# Fitting a minibinder to a charged, partly greasy helical surface

This site on a Clostridium aminopyrimidine aminohydrolase mixes exposed hydrophobic side chains with lysines, arginine and glutamates, and a short loop between its helices offers backbone groups for hydrogen bonding. A binder has to cover the greasy parts without stranding the polar ones.

Target sequence: MSFVKTLVDNSMDIWEAYLKHPFIIELQQGTLDIEKFKHYIVQDSIYLKEYARVYALGMYKSKTLKEIQNFYSILSFVNADETSTRLKYLKEWNITQEDIEVAEVKKENKEYIDFMMKIAEECEVPEILMATLPCMFSYCYIGKELKKNTPNIESTKYWDFIRDYASDSYVQSCIEWGTYAEGLCKDFDEEKKAKLMEIFRQASICEMNFWDMSYNL

Starting 94-residue minibinder: GFEEEAREVLRKFEDLLRRLRELGDDDDGDEVEELFEEAKQALEEFLEALEQAKREDSDGDPDEEPLTPEEQRFFREAVVLYLLIYDVYQAKRR

Co-folded model of the target and the binder:
């Protein structure tokens, strides 16, 4: 069994619980209150600004051109997010970057950001990956499960948002990052692997708290 | 060579950081965005210079070859300056 599969299996109880979260259920059904979805998008925009900083620190700690390019691809994507479904919603709602800058950073969002930043500052590339990959991988899991389990989801209110994470290109990106993480981590001893697994699981818990925050205005 | 290109990009970053800090909070938001666009372009120029240096100095796979100590030192300085610019940009964008 690969190390990456072990990481995911060790966190699957948490990820399965995402599917039962009222935010996710109502997103799936198209019944989520628009004000809760706006709240989520604003907090996610704040989160993504710090996610970019974490990836820049990943570049700082990289030792090969390939590692630098991997981290830069996420940084470049976040910075050049011109066609993002998220930015389209912000424009539709007339929510500006100034609005986001002055918005309150909710406790659960700050805790997630602080968790990632502390690891990015104090640890090395393997730990940074464990802190950041659960966000990417769990969105793929959620998108695929919602598409699989929801008849006519393509006709629902929030499908444009869900579709991105269920796409073949997003799946392929997750596979590529998983392959990179496996190569980097597979030969570590069991003590190091256990520490990495705890970081991956803690990030998954932070993600659950983010869903709670998103639902509870 | 690489060193000369790296130093030029670092000077660009230092100049962009200074110019960005000099803008007032009520200054033109278009100029703030333009300066950050220049910073993103400067980072790409640095990465291109690094890619070229690795390609010229390696007969193997340049992507997998570790950065030399000099390459890593210059690159780390570039990342630090980029992060400083990013922080000031985020504080000033409107």
């Amino acid at each position: 069994m690969s190390f990456v599969k072990t990481l995911v299996d060790n966190s699957m109880d948490i990820w399965e619980a995402y599917l039962k979260h009222p935010f996710i259920i109502e997103l799936q059904q198209g019944t989520l209150d628009i004000e809760k979805f706006k709240h989520y998008i604003v907090q996610d925009s704040i989160y993504l600004k710090e996610y970019a900083r974490v990836y820049a620190l990943g570049m700082y700690k990289s030792k090969t051109l390939k590692e630098i390019q991997n981290f830069y691809s996420i940084l470049s994507f976040v910075n050049a997010d011109e066609t993002s479904t998220r930015l389209k919603y912000l424009k539709e709602w007339n929510i500006t970057q100034e609005d986001i800058e002055v918005a309150e950073v909710k406790k659960e969002n700050k805790e997630y950001i602080d968790f990632m930043m502390k690891i990015a500052e104090e640890c090395e590339v393997p730990e940074i990956l464990m802190a950041t990959l659960p966000c990417m991988f769990s969105y793929c899991y959620i998108g695929k499960e919602l598409k699989k389990n929801t008849p006519n989801i393509e006709s629902t209110k929030y499908w444009d948002f869900i579709r991105d994470y269920a796409s073949d290109s997003y799946v392929q990106s997750c596979i590529e990052w998983g392959t990179y993480a496996e190569g980097l981590c597979k030969d570590f001893d069991e003590e190091k692997k256990a520490k990495l697994m705890e970081i991956f699981r803690q990030a998954s818990i932070c993600e659950m708290n983010f869903w709670d925050m998103s639902y509870n205005l | 060579g690489f060193e000369e290109e790296a130093r030029e990009v670092l000077r660009k970053f230092e100049d962009l950081l200074r110019r960005l800090r000099e803008l007032g909070d009520d200054d033109d938001g278009d100029e703030v965005e333009e300066l950050f666009e220049e910073a993103k372009q400067a980072l790409e120029e640095f990465l291109e210079a690094l890619e070229q240096a690795k390609r010229e100095d390696s007969d193997g796979d340049p992507d997998e070859e570790p950065l030399t100590p000099e390459e890593q030192r210059f690159f780390r300085e570039a990342v630090v300056l980029y992060l400083l610019i990013y922080d000031v940009y985020q504080a000033k964008r409107r």

All structures and effects described here came from computation, not from experiment. Each step mutated the parent, meaning the best design so far, and was compared with it. Mutations always refer to the binder.

## Step 1: Q72V+Q90E

Binder Q72 hydrogen bonded to the backbone of target S62, and Q90 to target K49. The pair gave a large predicted loss. E90 formed a salt bridge with K49 but sat near the like-charged target E101, while V72 made no lasting contact. Valine cannot replace glutamine's hydrogen bond, which may explain much of the damage.

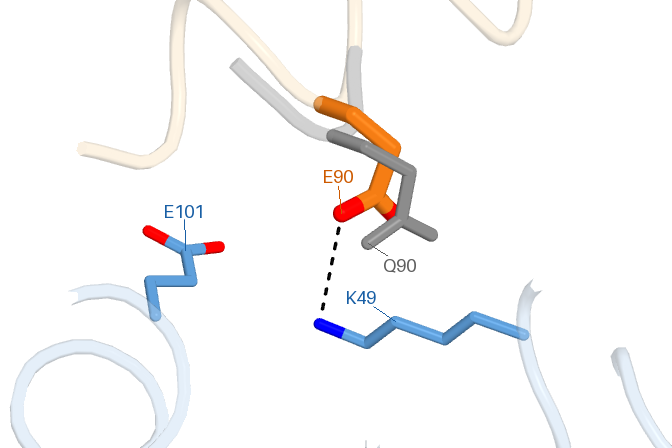
Q90E beside target K49 and E101, with the old side chain gray, the new one orange and target residues blue. Each close-up shows one of several predicted models, with close polar atoms joined by dashes; the discussion ignores those that don't recur across predictions.

## Step 2: V79A+R94M

V79, in the binder's third helix, rested against target Y60, and the terminal R94 grazed target E98. These mutations were predicted to be very harmful. A79 touched target M59 instead, and M94 settled among target L87, L90, T96 and Q97. That new cluster probably could not make up for uncovering part of Y60.

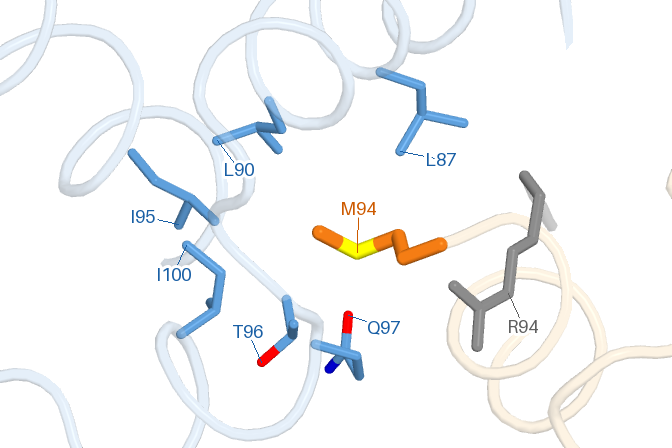
R94M near target L87, L90, T96 and Q97, with the old binder overlaid on the new pose.

## Step 3: F36M+D63Y

Binder F36 only brushed target N79, while the loop residue D63 shared a backbone hydrogen bond with target K66. The result was a predicted loss. Y63 kept that bond and lay across target L65, K66 and Q69, but M36 had no stable contact and binder L67 left target T64. The contacts do not clearly explain the loss.

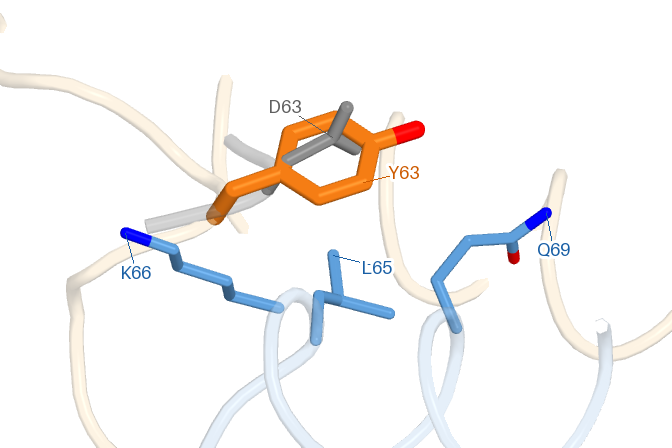
D63Y with target L65, K66 and Q69.

## Step 4: F75I+Q90E

Binder F75 lay against target M59 and I68, and Q90 bonded to target K49. The combination was predicted to be harmless, with no gain. I75 kept only I68, but binder L47 reached M59 and V79 reached target A56, as though neighbours could fill in. E90 lost K49 and sat near target E101. Q90E therefore seems tolerable, unless F75I masked its cost.

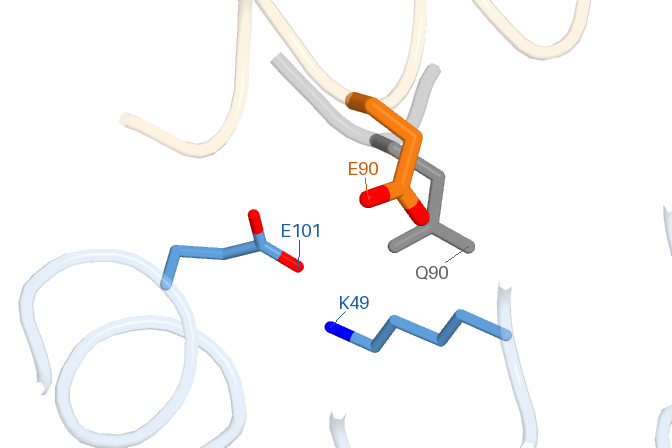
Q90E with target K49 and E101.

## Step 5: E51W+L67Y

Binder E51 leaned on target L65. L67, in the binder's loop, nestled against target T64 and I68 and made a backbone hydrogen bond to target K63. A large predicted loss followed, and the complex could not be modelled reliably. Two bulky aromatics may have crowded the area around the target's loop.

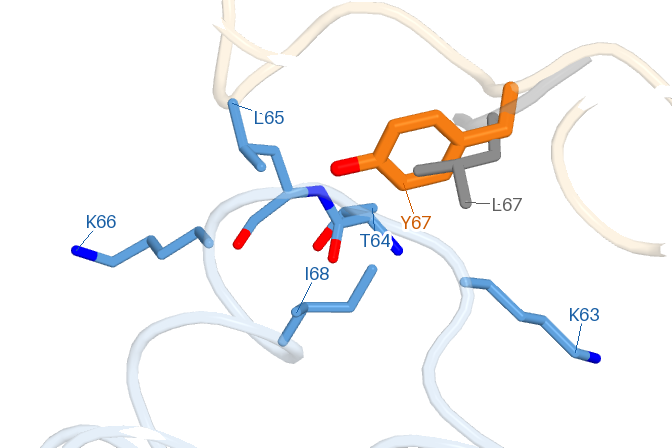
L67Y and target K63, T64, L65 and I68, with the variant overlaid on the earlier pose.

## Step 6: E65L+L67Q

Binder E65 skimmed target K63 and T64, close to where L67 covered target I68. This pair was predicted to be severely harmful, again leaving the binder's placement uncertain. Glutamine is a poor partner for isoleucine, and both failures at 67 suggest that leucine's shape and greasiness matter, though neither isolated it.

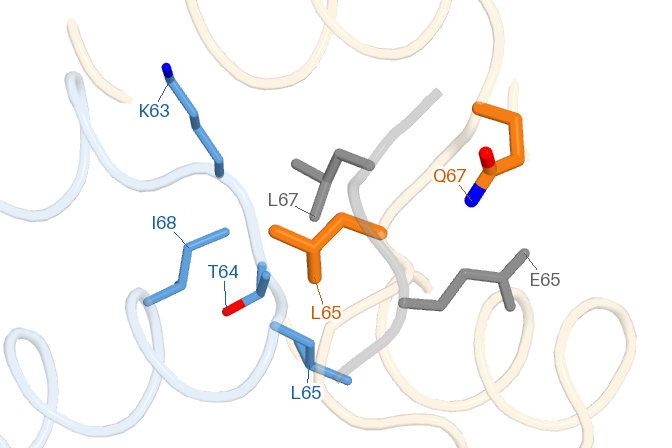
E65L+L67Q and target K63, T64, L65 and I68, with the variant overlaid on the earlier pose.

## Step 7: R76F+Q90E

Binder R76 lay along target Y60 and hydrogen bonded to its backbone, while Q90 held target K49. The predicted loss was large, with no dependable model of the complex. Since Q90E had been tolerated in step 4, suspicion falls on the rigid, uncharged ring that replaced arginine.

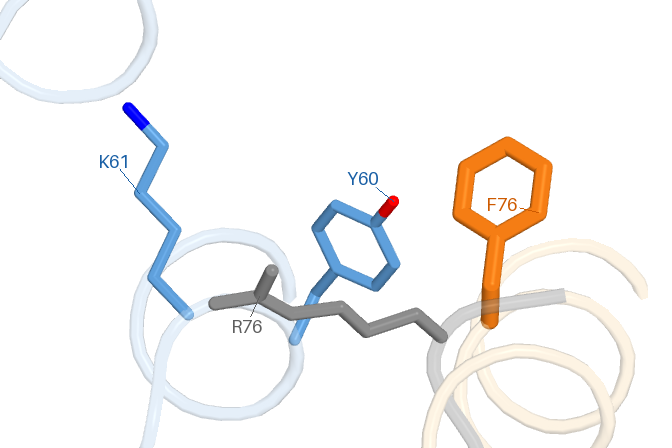
R76F with target Y60 and K61.

## Step 8: E65R+L83E

Binder E65 was marginal to the interface, whereas L83 sat against target R53, A56 and L57. Together the mutations were predicted to be very harmful. R65 stayed marginal, E83 retained only A56, and binder Y82 lost target L75. Glutamate found no salt bridge with R53, so it probably just put a charge in a hydrophobic spot.

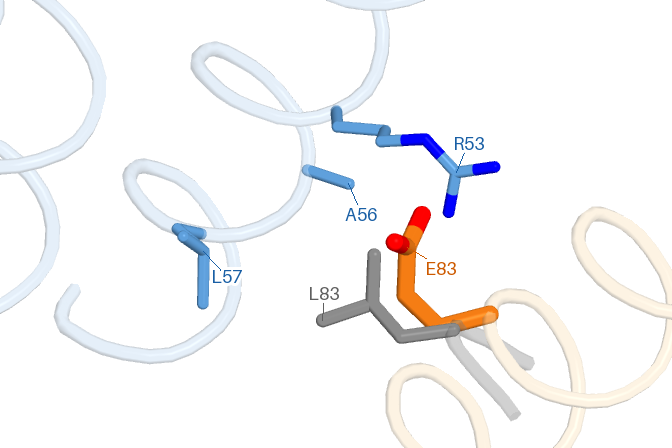
L83E with target R53, A56 and L57.

## Step 9: A91E+R93E

Near the end of the binder's third helix, A91 grazed target E101, and R93 touched target Q97 while sitting close to the positive target K49. This brought a predicted gain, and the variant became the parent. E93 moved against E101, binder Q90 traded its K49 packing for a hydrogen bond to target R53, and E91 made no persistent contact. Relief of repulsion with K49 is a plausible cause.

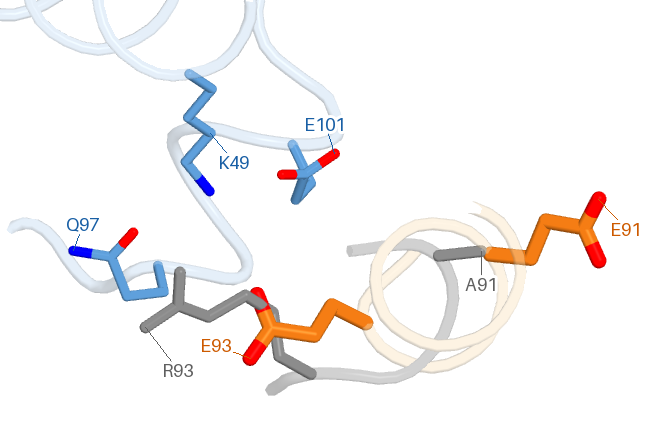
A91E+R93E with target K49, Q97 and E101.

## Step 10: P66K+R76N

Binder P66 lightly touched target K63 and T64, and R76 gripped target Y60. The outcome was a large predicted loss. The new lysine remained peripheral, and N76 still touched Y60 but lacked the backbone bond. Asparagine may be too short or miss the charge, although removing proline could also have loosened the binder's loop.

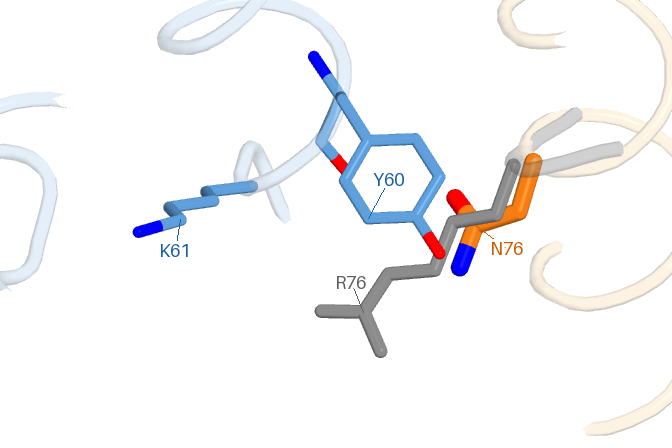
R76N with target Y60 and K61.

## Step 11: K54Q+E93R

Binder K54, in the second helix, covered part of target L65, and E93 rested on target E101. The changes were predicted to be harmful. Q54 only brushed L65. R93 gained a hydrogen bond to target Q97 and a salt bridge with E101, yet was back beside target K49. That repulsion, the thinner cover on L65, or both may have outweighed the new bonds.

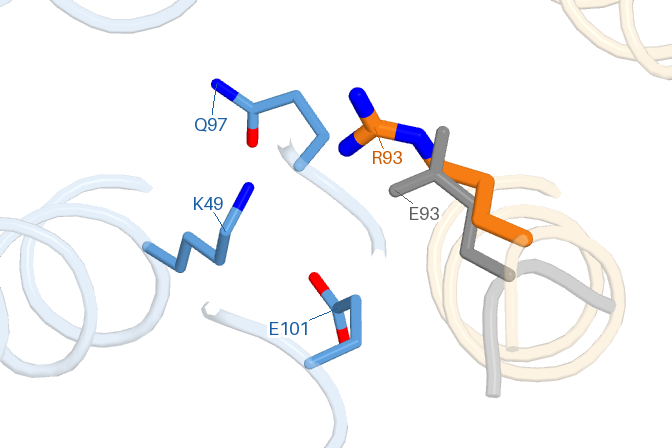
E93R with target K49, Q97 and E101.

## Step 12: L43V+E65V

Binder L43 spanned target M59 and Y72, while E65 skirted the target's loop. A large predicted loss resulted. V43 reached only Y72, and V65 remained peripheral. Binder E51 also lost a hydrogen bond to target Q69, and K54 left target L65. The shorter side chain at 43 may have unseated the second helix, though every variant mutated at 65 also fared badly.

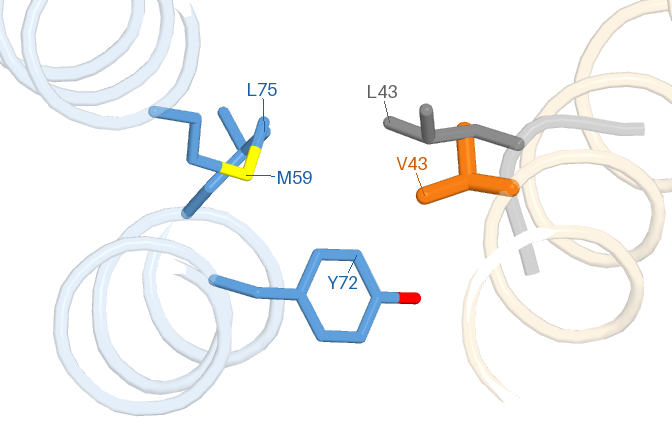
L43V with target M59, Y72 and L75.

## Step 13: D63Y+F75V

Binder D63 offered only its backbone bond to target K66, and F75 covered target M59 and I68. The pair was predicted to be helpful and became the parent, retaining A91E+R93E. Y63 again spread over target L65, K66 and Q69. V75 kept I68, while binder L47 and V79 closed in on M59, and V79 also on target A56.

Wider loop coverage and closer helix packing may have worked together. D63Y had lost alongside F36M, so neither mutation can take sole credit.

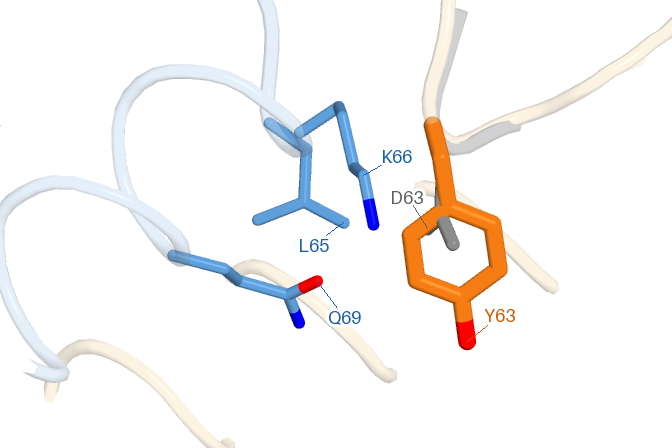
D63Y with target L65, K66 and Q69.

## Step 14: E44K+K54L

In this parent, binder E44 only grazed target Y72, and K54 lay on target L65. The predicted effect was neutral, so the parent stayed. K44 remained peripheral and L54 kept L65, although binder Y63 lost its packing on target K66 and L67 left target I68. Leucine and lysine's hydrocarbon stem apparently cover L65 similarly.

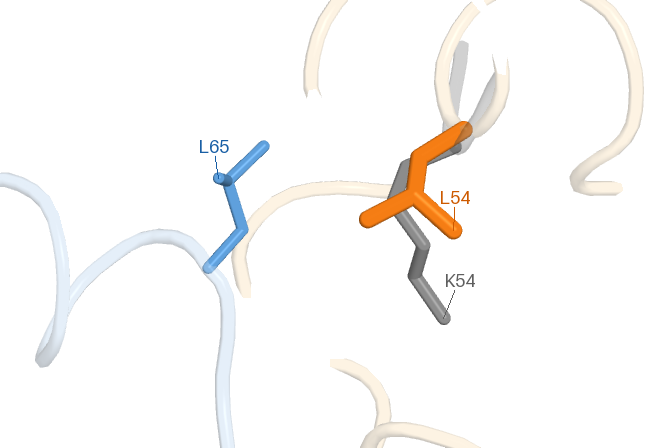
K54L with target L65.

## Step 15: D57E+R76K

Binder D57 had no regular partner on the target, while R76 both covered and hydrogen bonded to target Y60. These conservative mutations were predicted to be harmless but were not kept. E57 stayed unengaged, and K76 lay on Y60 without the bond. Set beside the phenylalanine and asparagine variants, this suggests that a long, positive side chain matters more than the bond itself.

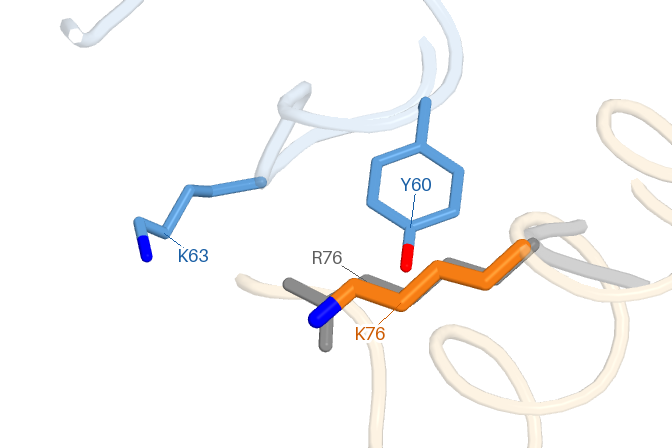
R76K with target Y60 and K63.

## Step 16: E44R+Y63M

Binder E44 sat at the edge of target Y72, and Y63 covered target L65, K66 and Q69. There was neither a predicted gain nor a loss, and the parent stood. R44 stayed marginal and binder K40 lost its packing on target N79, but M63 reproduced the tyrosine's contacts. An aromatic ring seems unnecessary there.

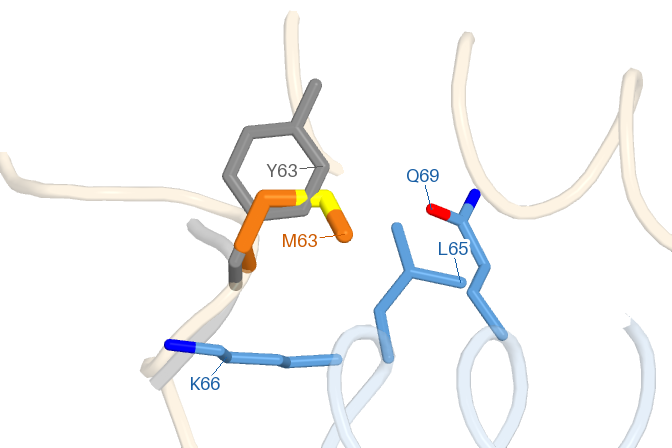
Y63M with target L65, K66 and Q69.

## Step 17: E37Y+E93Q

Binder E37 was near the like-charged target D81, and E93 touched target E101 with target E98 nearby. Removing both charges was predicted to make little difference, leaving the parent in place. Y37 found no steady partner, while Q93 kept E101. Position 93 therefore appears not to need a negative charge.

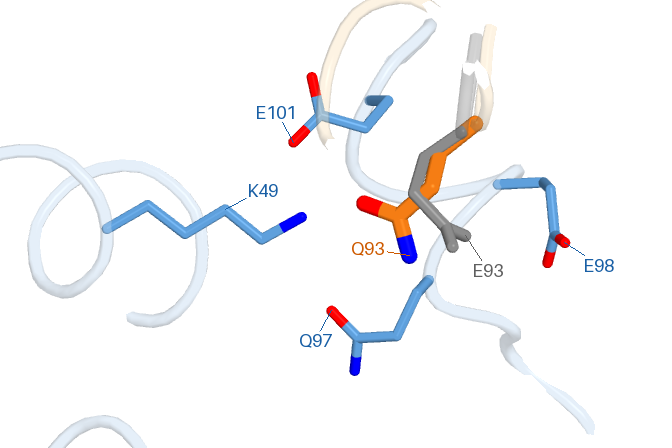
E93Q with target K49, Q97, E98 and E101.

## What this target wants from a binder

The best design came from step 13 and carried D63Y+F75V+A91E+R93E. It showed a large predicted gain over the start, with a confidently modelled interface.

Final sequence: GFEEEAREVLRKFEDLLRRLRELGDDDDGDEVEELFEEAKQALEEFLEALEQAKREDSDGDPYEEPLTPEEQRFVREAVVLYLLIYDVYQEKER

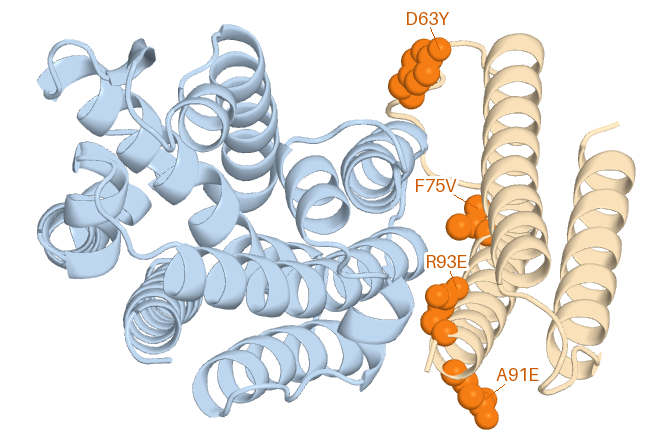
The final complex, with the target pale blue, the binder pale orange and side chains that differ from the start as orange spheres.

Mutations came in pairs, so preferences at single positions are inferences. The predictions favor a well-fitted hydrophobic middle: binder L43 and L47 on target Y72, V79 and V80 on target Y60, and L83 against target R53, A56 and L57. Valine or isoleucine could serve at binder position 75, apparently letting neighbours reach target M59.

Around the target's loop, they favor leucine at binder 67, tyrosine or methionine at 63, and lysine or leucine at 54. Binder Q72 supplies a hydrogen bond to the backbone of target S62, and position 76 suits arginine or lysine.

At the polar end, the final model paired binder D87 and Q90 with target R53, and R94 with target E101. Glutamate or glutamine at binder 93 looks preferable to arginine near target K49, while binder positions 37, 44 and 57 appear permissive.

The predictions argue against shrinking binder 43 or 79, charging 83, replacing Q72 with valine, or putting an aromatic or polar residue at 67. Changes to binder E65 and P66 also warrant caution, despite their light contacts.